# Substitutions in a minibinder against Dps

The target is the bacterial non-specific DNA-binding protein Dps.

Target sequence: MERSCARVAARPRPRAILRGMYPTQNDLDVRVRTRMVELLNDRLSATIDLFNQAKQAHWNVKGPAFRALHELFDDVAEHVEEWSDTIAERAVALGGNAEGTTQRVAERTSLPAYPLELQAGSAHVEAFSKVLAAYAALVRGAIQIATDAGDADTADLFTEISREADKDLWMVEAHHPRYT

Starting binder, 70 residues: MGLFARLYAEFDRLLARGMSREELDRLLARFERIIPAGGYPPADFRFMRRVLEAEYEEYQAERRERERRQ

Backbone model:
Amino acid sequence: MERSCARVAARPRPRAILRGMYPTQNDLDVRVRTRMVELLNDRLSATIDLFNQAKQAHWNVKGPAFRALHELFDDVAEHVEEWSDTIAERAVALGGNAEGTTQRVAERTSLPAYPLELQAGSAHVEAFSKVLAAYAALVRGAIQIATDAGDADTADLFTEISREADKDLWMVEAHHPRYT
Amino acid sequence: MGLFARLYAEFDRLLARGMSREELDRLLARFERIIPAGGYPPADFRFMRRVLEAEYEEYQAERRERERRQ
Repeated sequence: MERSCARVAARPRPRAILRGMYPTQNDLDVRVRTRMVELLNDRLSATIDLFNQAKQAHWNVKGPAFRALHELFDDVAEHVEEWSDTIAERAVALGGNAEGTTQRVAERTSLPAYPLELQAGSAHVEAFSKVLAAYAALVRGAIQIATDAGDADTADLFTEISREADKDLWMVEAHHPRYT
Repeated sequence: MGLFARLYAEFDRLLARGMSREELDRLLARFERIIPAGGYPPADFRFMRRVLEAEYEEYQAERRERERRQ
């Protein structure tokens, strides 16, 4: 029977190990890292949901602007997939676990539901721009939450995604029927 | 100091003093009214509430465990 009592370092509050946080030499305080992992996993669920909604639009769009919208929605899906990897890996790098399964996404996502019967490009532009705008607002809020929690690097990560989401929103909204 | 920094700081101070569940609920109710006025989505408050409630419950569980070991 081996007793592992080498862990006698005085910790002000023994916690976080019970939540499945992995040991790390990362210098951010464990309470900060735990809070950031929760934020990152919350946004990971929204990001994975957005990916699926972008692919839904990509698969089902029809109409005169088909080629442009079909390719645009797929370009957005590729960006969103990259964002999900970036978010997930930050959570793991902070000592957390990335939680991106379909069941977890369904429990957490706050994005509006995407209608399953849309066909016309204008309908997809309207529906997807609404969801992408909601997602961009979530990412914008994450910048401030991370800043306020004391993790400037997680705030920087979301700032980059925020700029890219704003750019994709512009590209989608430029197809709005009001411009015809 | 930003709004979420003030929420975290007040939560940490109250938790260190043995915050009751009623005190937690009052803290969260106050910030629930303030966060929309700051222009943040309601989802950000719901996220914050979930996180802080989980931290509170974990702290209470750890405290009960220490008291059993004495």

All structures and outcomes below are computed predictions, untested by experiment.

## Trial 1

Variant R30K + F47V + E58V, evaluated against the target, shows a predicted gain in affinity and becomes the parent sequence. In binder helix 3, Val47 keeps the phenylalanine's contacts with target Glu38, Leu39 and Asp42 but gives up Ile145. Glu58 only grazed the target, whereas Val58 rests against its Pro14, Arg15 and Ala16. Position 30 makes no lasting contact either way.

The binder shifts, and its Arg50 gains a salt bridge to target Glu38. A smaller residue at 47 may let the helix settle differently, though no substitution can be credited alone.

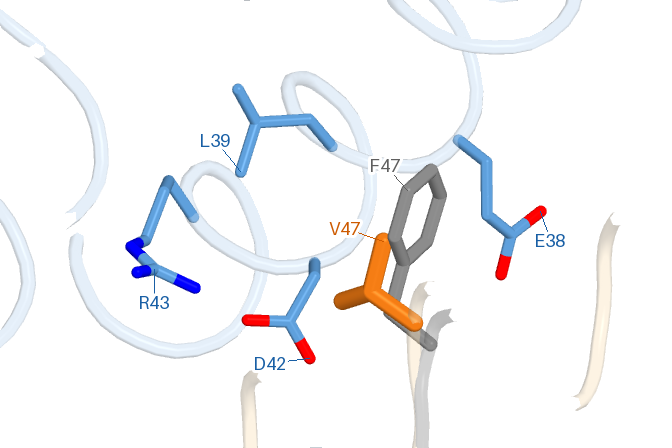
F47V beside target Glu38, Leu39, Asp42 and Arg43, with the old binder laid onto the new pose, the old side chain gray, the new one orange and target residues blue. Each close-up shows one of several predicted models, with close polar atoms joined by dashes; some don't hold up in repeat predictions, and the text doesn't count them.

## Trial 2

With D12S + R66S, the binder is predicted to be much looser than the parent sequence, which stays. The variant has no reliable placement on the target. Asp12, in binder helix 1, formed salt bridges with target Arg31 and Arg35, which a neutral serine cannot do. Binder Arg66 had no stable contact, so the missing carboxylate is the likelier cause.

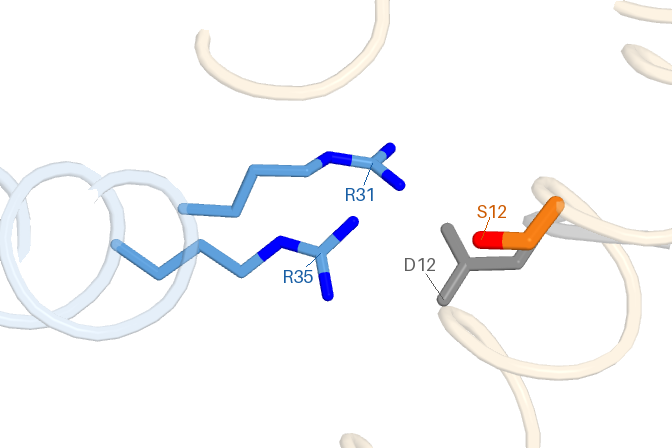
D12S near target Arg31 and Arg35, with the variant laid onto the earlier design's pose.

## Trial 3

The F4L + Y59E + R63T variant is dropped, with far weaker predicted binding. Leu4, in binder helix 1, still meets target Ile145 and Asp148, but as the pose moves, the backbone hydrogen bonds from binder positions 3 and 4 to Asp148 disappear. Glu59 adds a salt bridge to target Arg15 where tyrosine had no lasting contact, and position 63 stays out of the interface. The phenyl ring may help seat the start of helix 1, a role the new charge pair apparently cannot make up for.

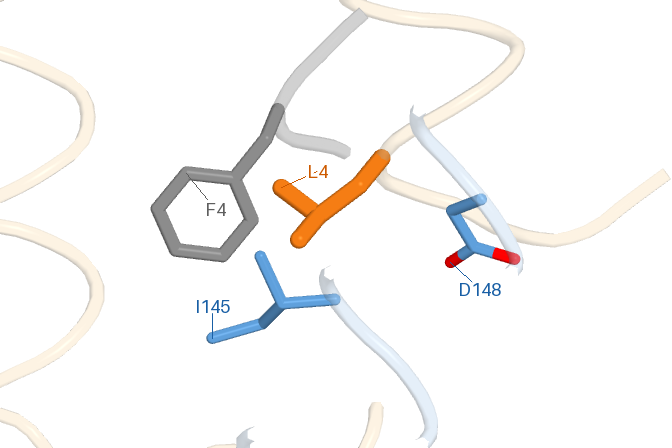
F4L next to target Ile145 and Asp148.

## Trial 4

D12S + A16V is predicted to weaken binding greatly, and the parent sequence is kept. Again the binder cannot be placed with confidence. Its Ala16, in helix 1, had no persistent target contact. Two variants with a large loss now share D12S, strengthening the inference that target Arg31 and Arg35 need an acidic partner here.

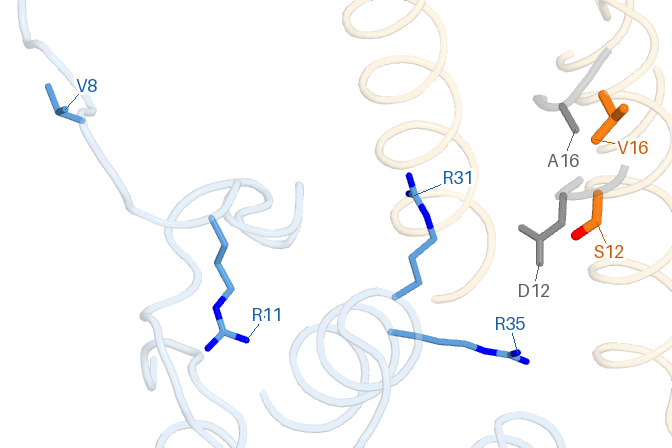
D12S and A16V with target Val8, Arg11, Arg31 and Arg35.

## Trial 5

Variant Y8F + A61E gives a computed gain in affinity and is the new parent sequence. Tyr8, in binder helix 1, lay against target Arg35 alone, while Phe8 also reaches Asp148 and Ala149. Removing the hydroxyl may let the ring fit more closely. In helix 3, Glu61 forms a salt bridge with target Arg15, where alanine made no regular contact.

The pose adjusts, bringing binder Met48 onto target Leu39 and Ile145, while binder Val47 leaves Leu39. Either substitution could account for the gain.

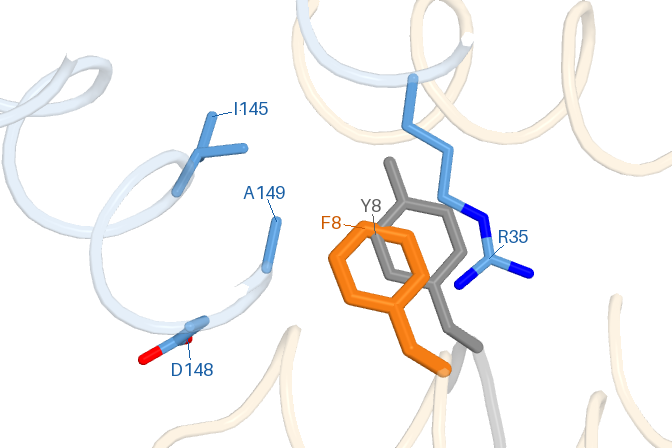
Y8F among target Arg35, Ile145, Asp148 and Ala149.

## Trial 6

Y40P + D44E yields a binder expected to be much looser than the parent sequence, and it is set aside. Tyr40, in the binder loop before helix 3, covered target Gly141 and Gln144, and proline loses both contacts. Glu44 lies against target Gly141 and Ile145 but lacks the aspartate's salt bridge to Arg43. Escaping the like charge of target Asp42 does not appear to compensate. Both the lost ring and the longer acid are plausible causes.

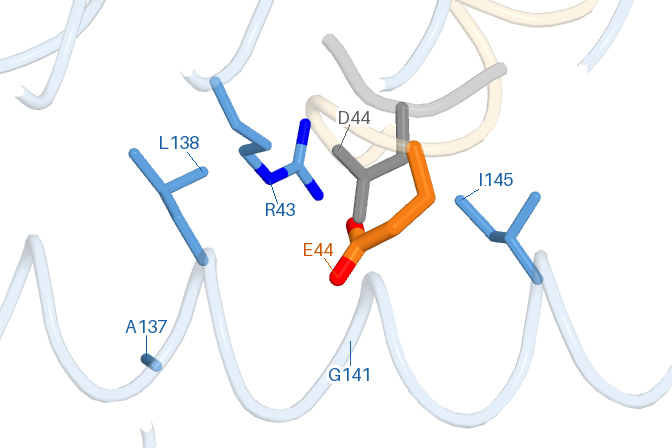
D44E with target Arg43, Ala137, Leu138, Gly141 and Ile145.

## Trial 7

The L3Y + D12Y + D44W variant is discarded, as it is modelled to bind far worse. No dependable pose emerges. Binder Leu3 only brushed target Asp148, but Asp12 paired with target Arg31 and Arg35, and Asp44 with target Arg43. Replacing both acids with bulky neutral rings removes those charge pairs and may also crowd the interface.

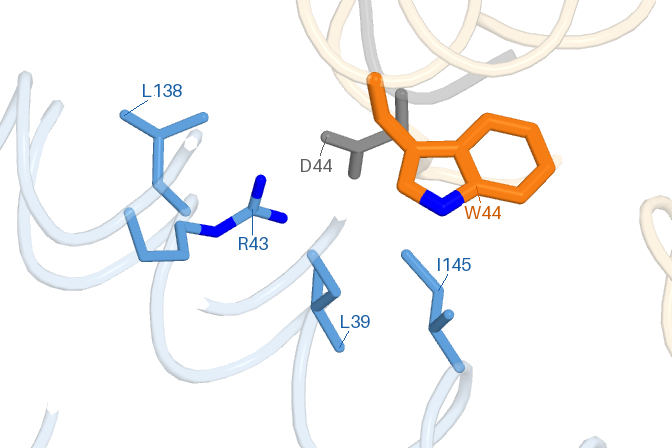
D44W with target Leu39, Arg43, Leu138 and Ile145.

## Trial 8

F8N + V51L is predicted to weaken binding sharply, so the parent sequence stands. The variant's position on the target is uncertain. Binder Phe8 spanned target Arg35, Asp148 and Ala149, a surface that a small polar asparagine would probably cover poorly. Val51, in binder helix 3, sat against target Thr34, Arg35 and Glu38. Leucine branches farther from the backbone and might fit differently, but the two effects cannot be separated.

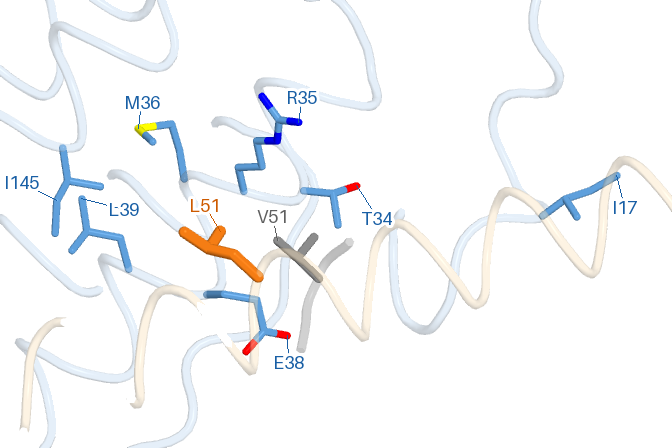
V51L with target Ile17, Thr34, Arg35, Met36, Glu38, Leu39 and Ile145.

## Trial 9

Variant P41M + E55L shows a large predicted loss in affinity and is not kept. Binder loop position 41 only skims target Leu138 as either residue. Glu55, in helix 3, made salt bridges to target Arg31 and Arg35, whereas Leu55 hardly reaches Thr34 and Arg35. This suggests that the arginine pair needs acids from both helices, although losing proline could also loosen the loop.

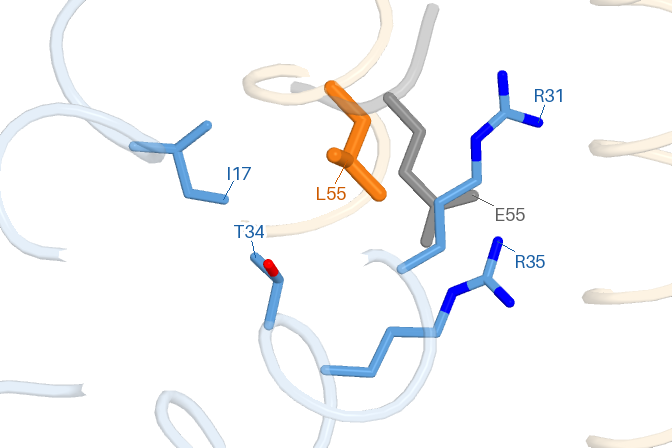
E55L with target Ile17, Arg31, Thr34 and Arg35.

## Trial 10

Carrying F4K + F11I, the binder is computed to be far looser than the parent sequence, which remains in place. No trustworthy pose is found. Binder Phe4 rested on target Ile145 and Asp148, and although lysine could in principle pair with the aspartate, it offers no flat hydrophobic face. Binder Phe11 had only glancing contact with target Arg31 and Arg35, but might support the binder's own fold.

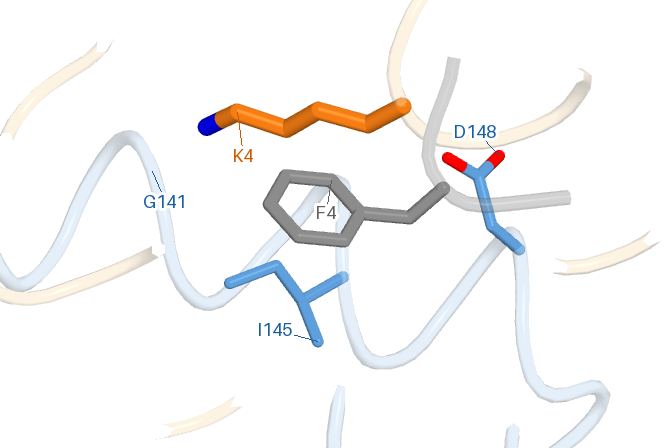
F4K near target Gly141, Ile145 and Asp148.

## Trial 11

The V51I + L52F variant is a keeper, predicted to bind better, and becomes the parent sequence. In binder helix 3, Ile51 retains target Arg35 and Glu38 but leaves Thr34. Position 52 only grazes target Arg35 before and after.

The larger changes come as the pose shifts. Binder Phe4 adds target Gln144, Val47 regains Leu39, and Arg50 packs against Glu38. Binder Asp44 moves clear of target Asp42, while Met48 loses its packing. Isoleucine keeps valine's branching near the backbone with extra bulk, and the two substitutions may help by reseating the helix.

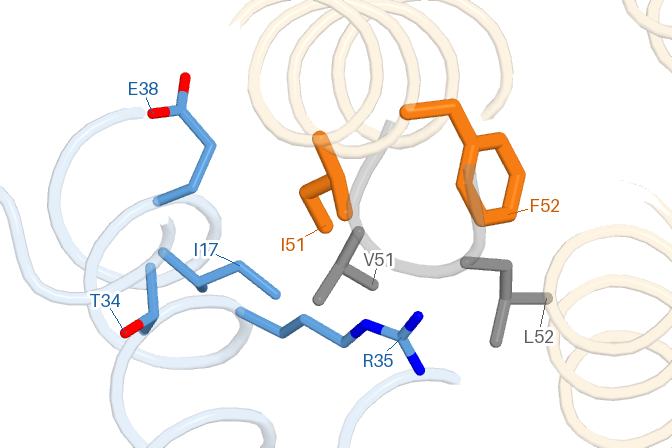
V51I and L52F with target Ile17, Thr34, Arg35 and Glu38.

## Trial 12

R17A + E65R + E67N is predicted to leave binding about unchanged, and the parent sequence is retained. Binder position 17, in helix 1, and positions 65 and 67, late in helix 3, have no sustained target contact before or after. That probably explains why their charges can change with so little effect.

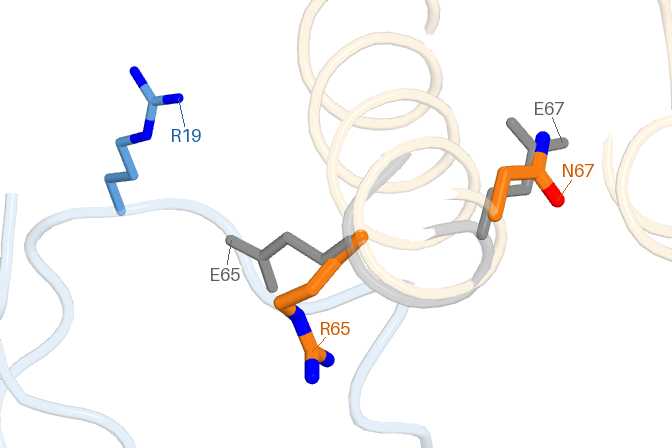
E65R and E67N with target Arg19.

## Trial 13

Variant F4L + M48R + E62D brings a steep computed loss in affinity and is rejected. It has no well-defined pose. Binder Phe4 covered target Gln144, Ile145 and Asp148, while Met48 only brushed Ile145 and Glu62 only brushed Arg15. The repeated loss with Leu4 points toward the ring, though arginine at 48 may also be unwelcome beside hydrophobic Ile145.

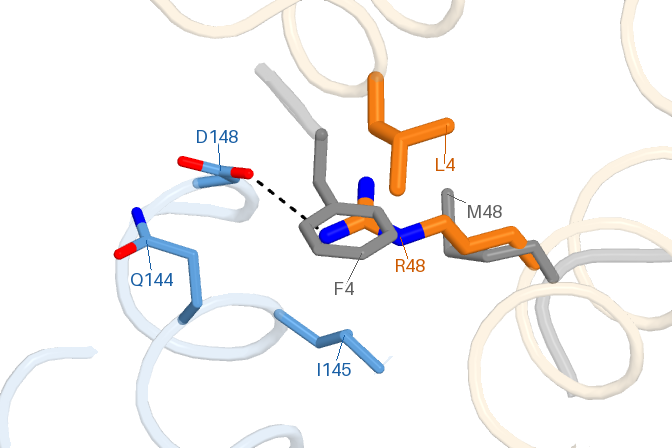
F4L and M48R with target Gln144, Ile145 and Asp148.

## Trial 14

L3F + F4W + E55Q makes a binder predicted to be much looser than the parent sequence, which is kept. Binder Phe3 loses the backbone hydrogen bond to target Asp148. Trp4 keeps its own but gives up Gln144. Gln55 hydrogen-bonds to the backbone of target Arg31, yet cannot form the glutamate's salt bridges with Arg31 and Arg35.

In the shifted pose, binder Asp12 loses target Arg31 and Tyr40 loses Gly141 and Gln144. New contacts, including a bridge from binder Glu62 to Arg31, seem insufficient. The larger rings, the lost charge or both may be responsible.

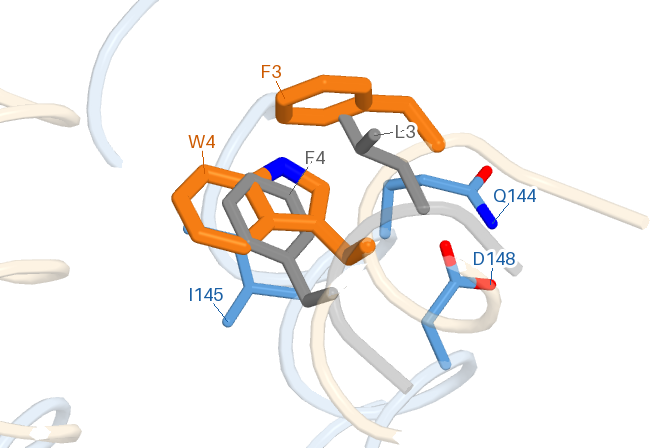
F4W and L3F with target Gln144, Ile145 and Asp148.

## Trial 15

The D12E + E61Q + R63Q variant offers no real predicted gain or loss, so the parent sequence stays. Despite a shift in pose, binder Glu12 preserves the salt bridges to target Arg31 and Arg35, suggesting that charge matters more than length here. Binder Glu61 had already lost steady contact in the parent sequence, and Gln61 only skims target Arg19. Position 63 remains uninvolved.

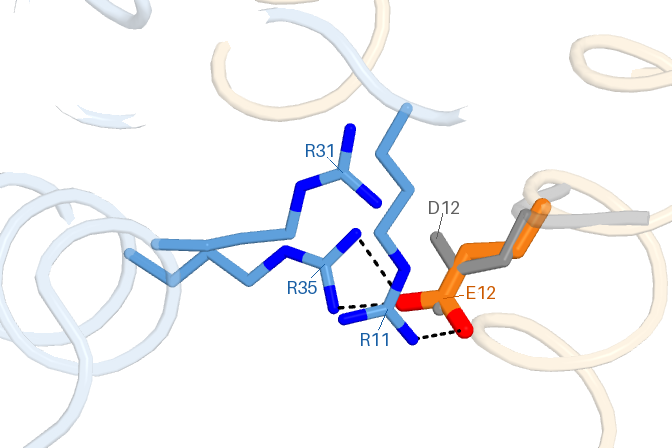
D12E with target Arg11, Arg31 and Arg35.

## The final design and what the target wants

The best design is the trial 11 variant, carrying Y8F + R30K + F47V + V51I + L52F + E58V + A61E. It is predicted to bind far better than the start, with a confidently modelled interface.

Final sequence: MGLFARLFAEFDRLLARGMSREELDRLLAKFERIIPAGGYPPADFRVMRRIFEAEYEVYQEERRERERRQ

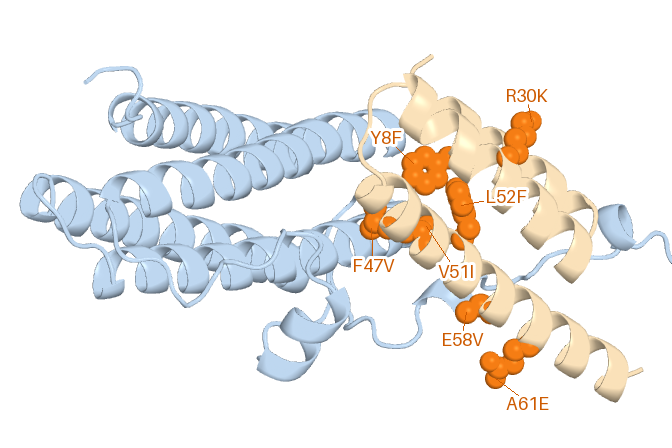
The whole final complex, with the target pale blue, the binder pale orange and side chains that differ from the start as orange spheres.

The predictions favor acids facing the target's arginines: aspartate or glutamate at binder position 12 and glutamate at 55 for Arg31 and Arg35, and aspartate at 44 for Arg43. Binder Arg50 supplies the opposite charge to target Glu38 and Asp42.

They also favor phenylalanine at binder position 4, over target Gln144, Ile145 and Asp148, and at 8, against Arg35, Asp148 and Ala149. The backbone of binder residues 3 to 5 hydrogen-bonds to Asp148, and loop residue Tyr40 covers target Gly141 and Gln144. Branched hydrophobic side chains, Val47 and Ile51, suit the target helix running from Arg35 to Asp42.

The changes to avoid are neutralizing binder positions 12 or 55, replacing Phe4, and stripping the rings from 8 or 40. Every such variant suffers a large predicted loss, although each also carries other substitutions, so the individual roles remain inferences. Binder positions 17, 63, 65 and 67 appear tolerant of change.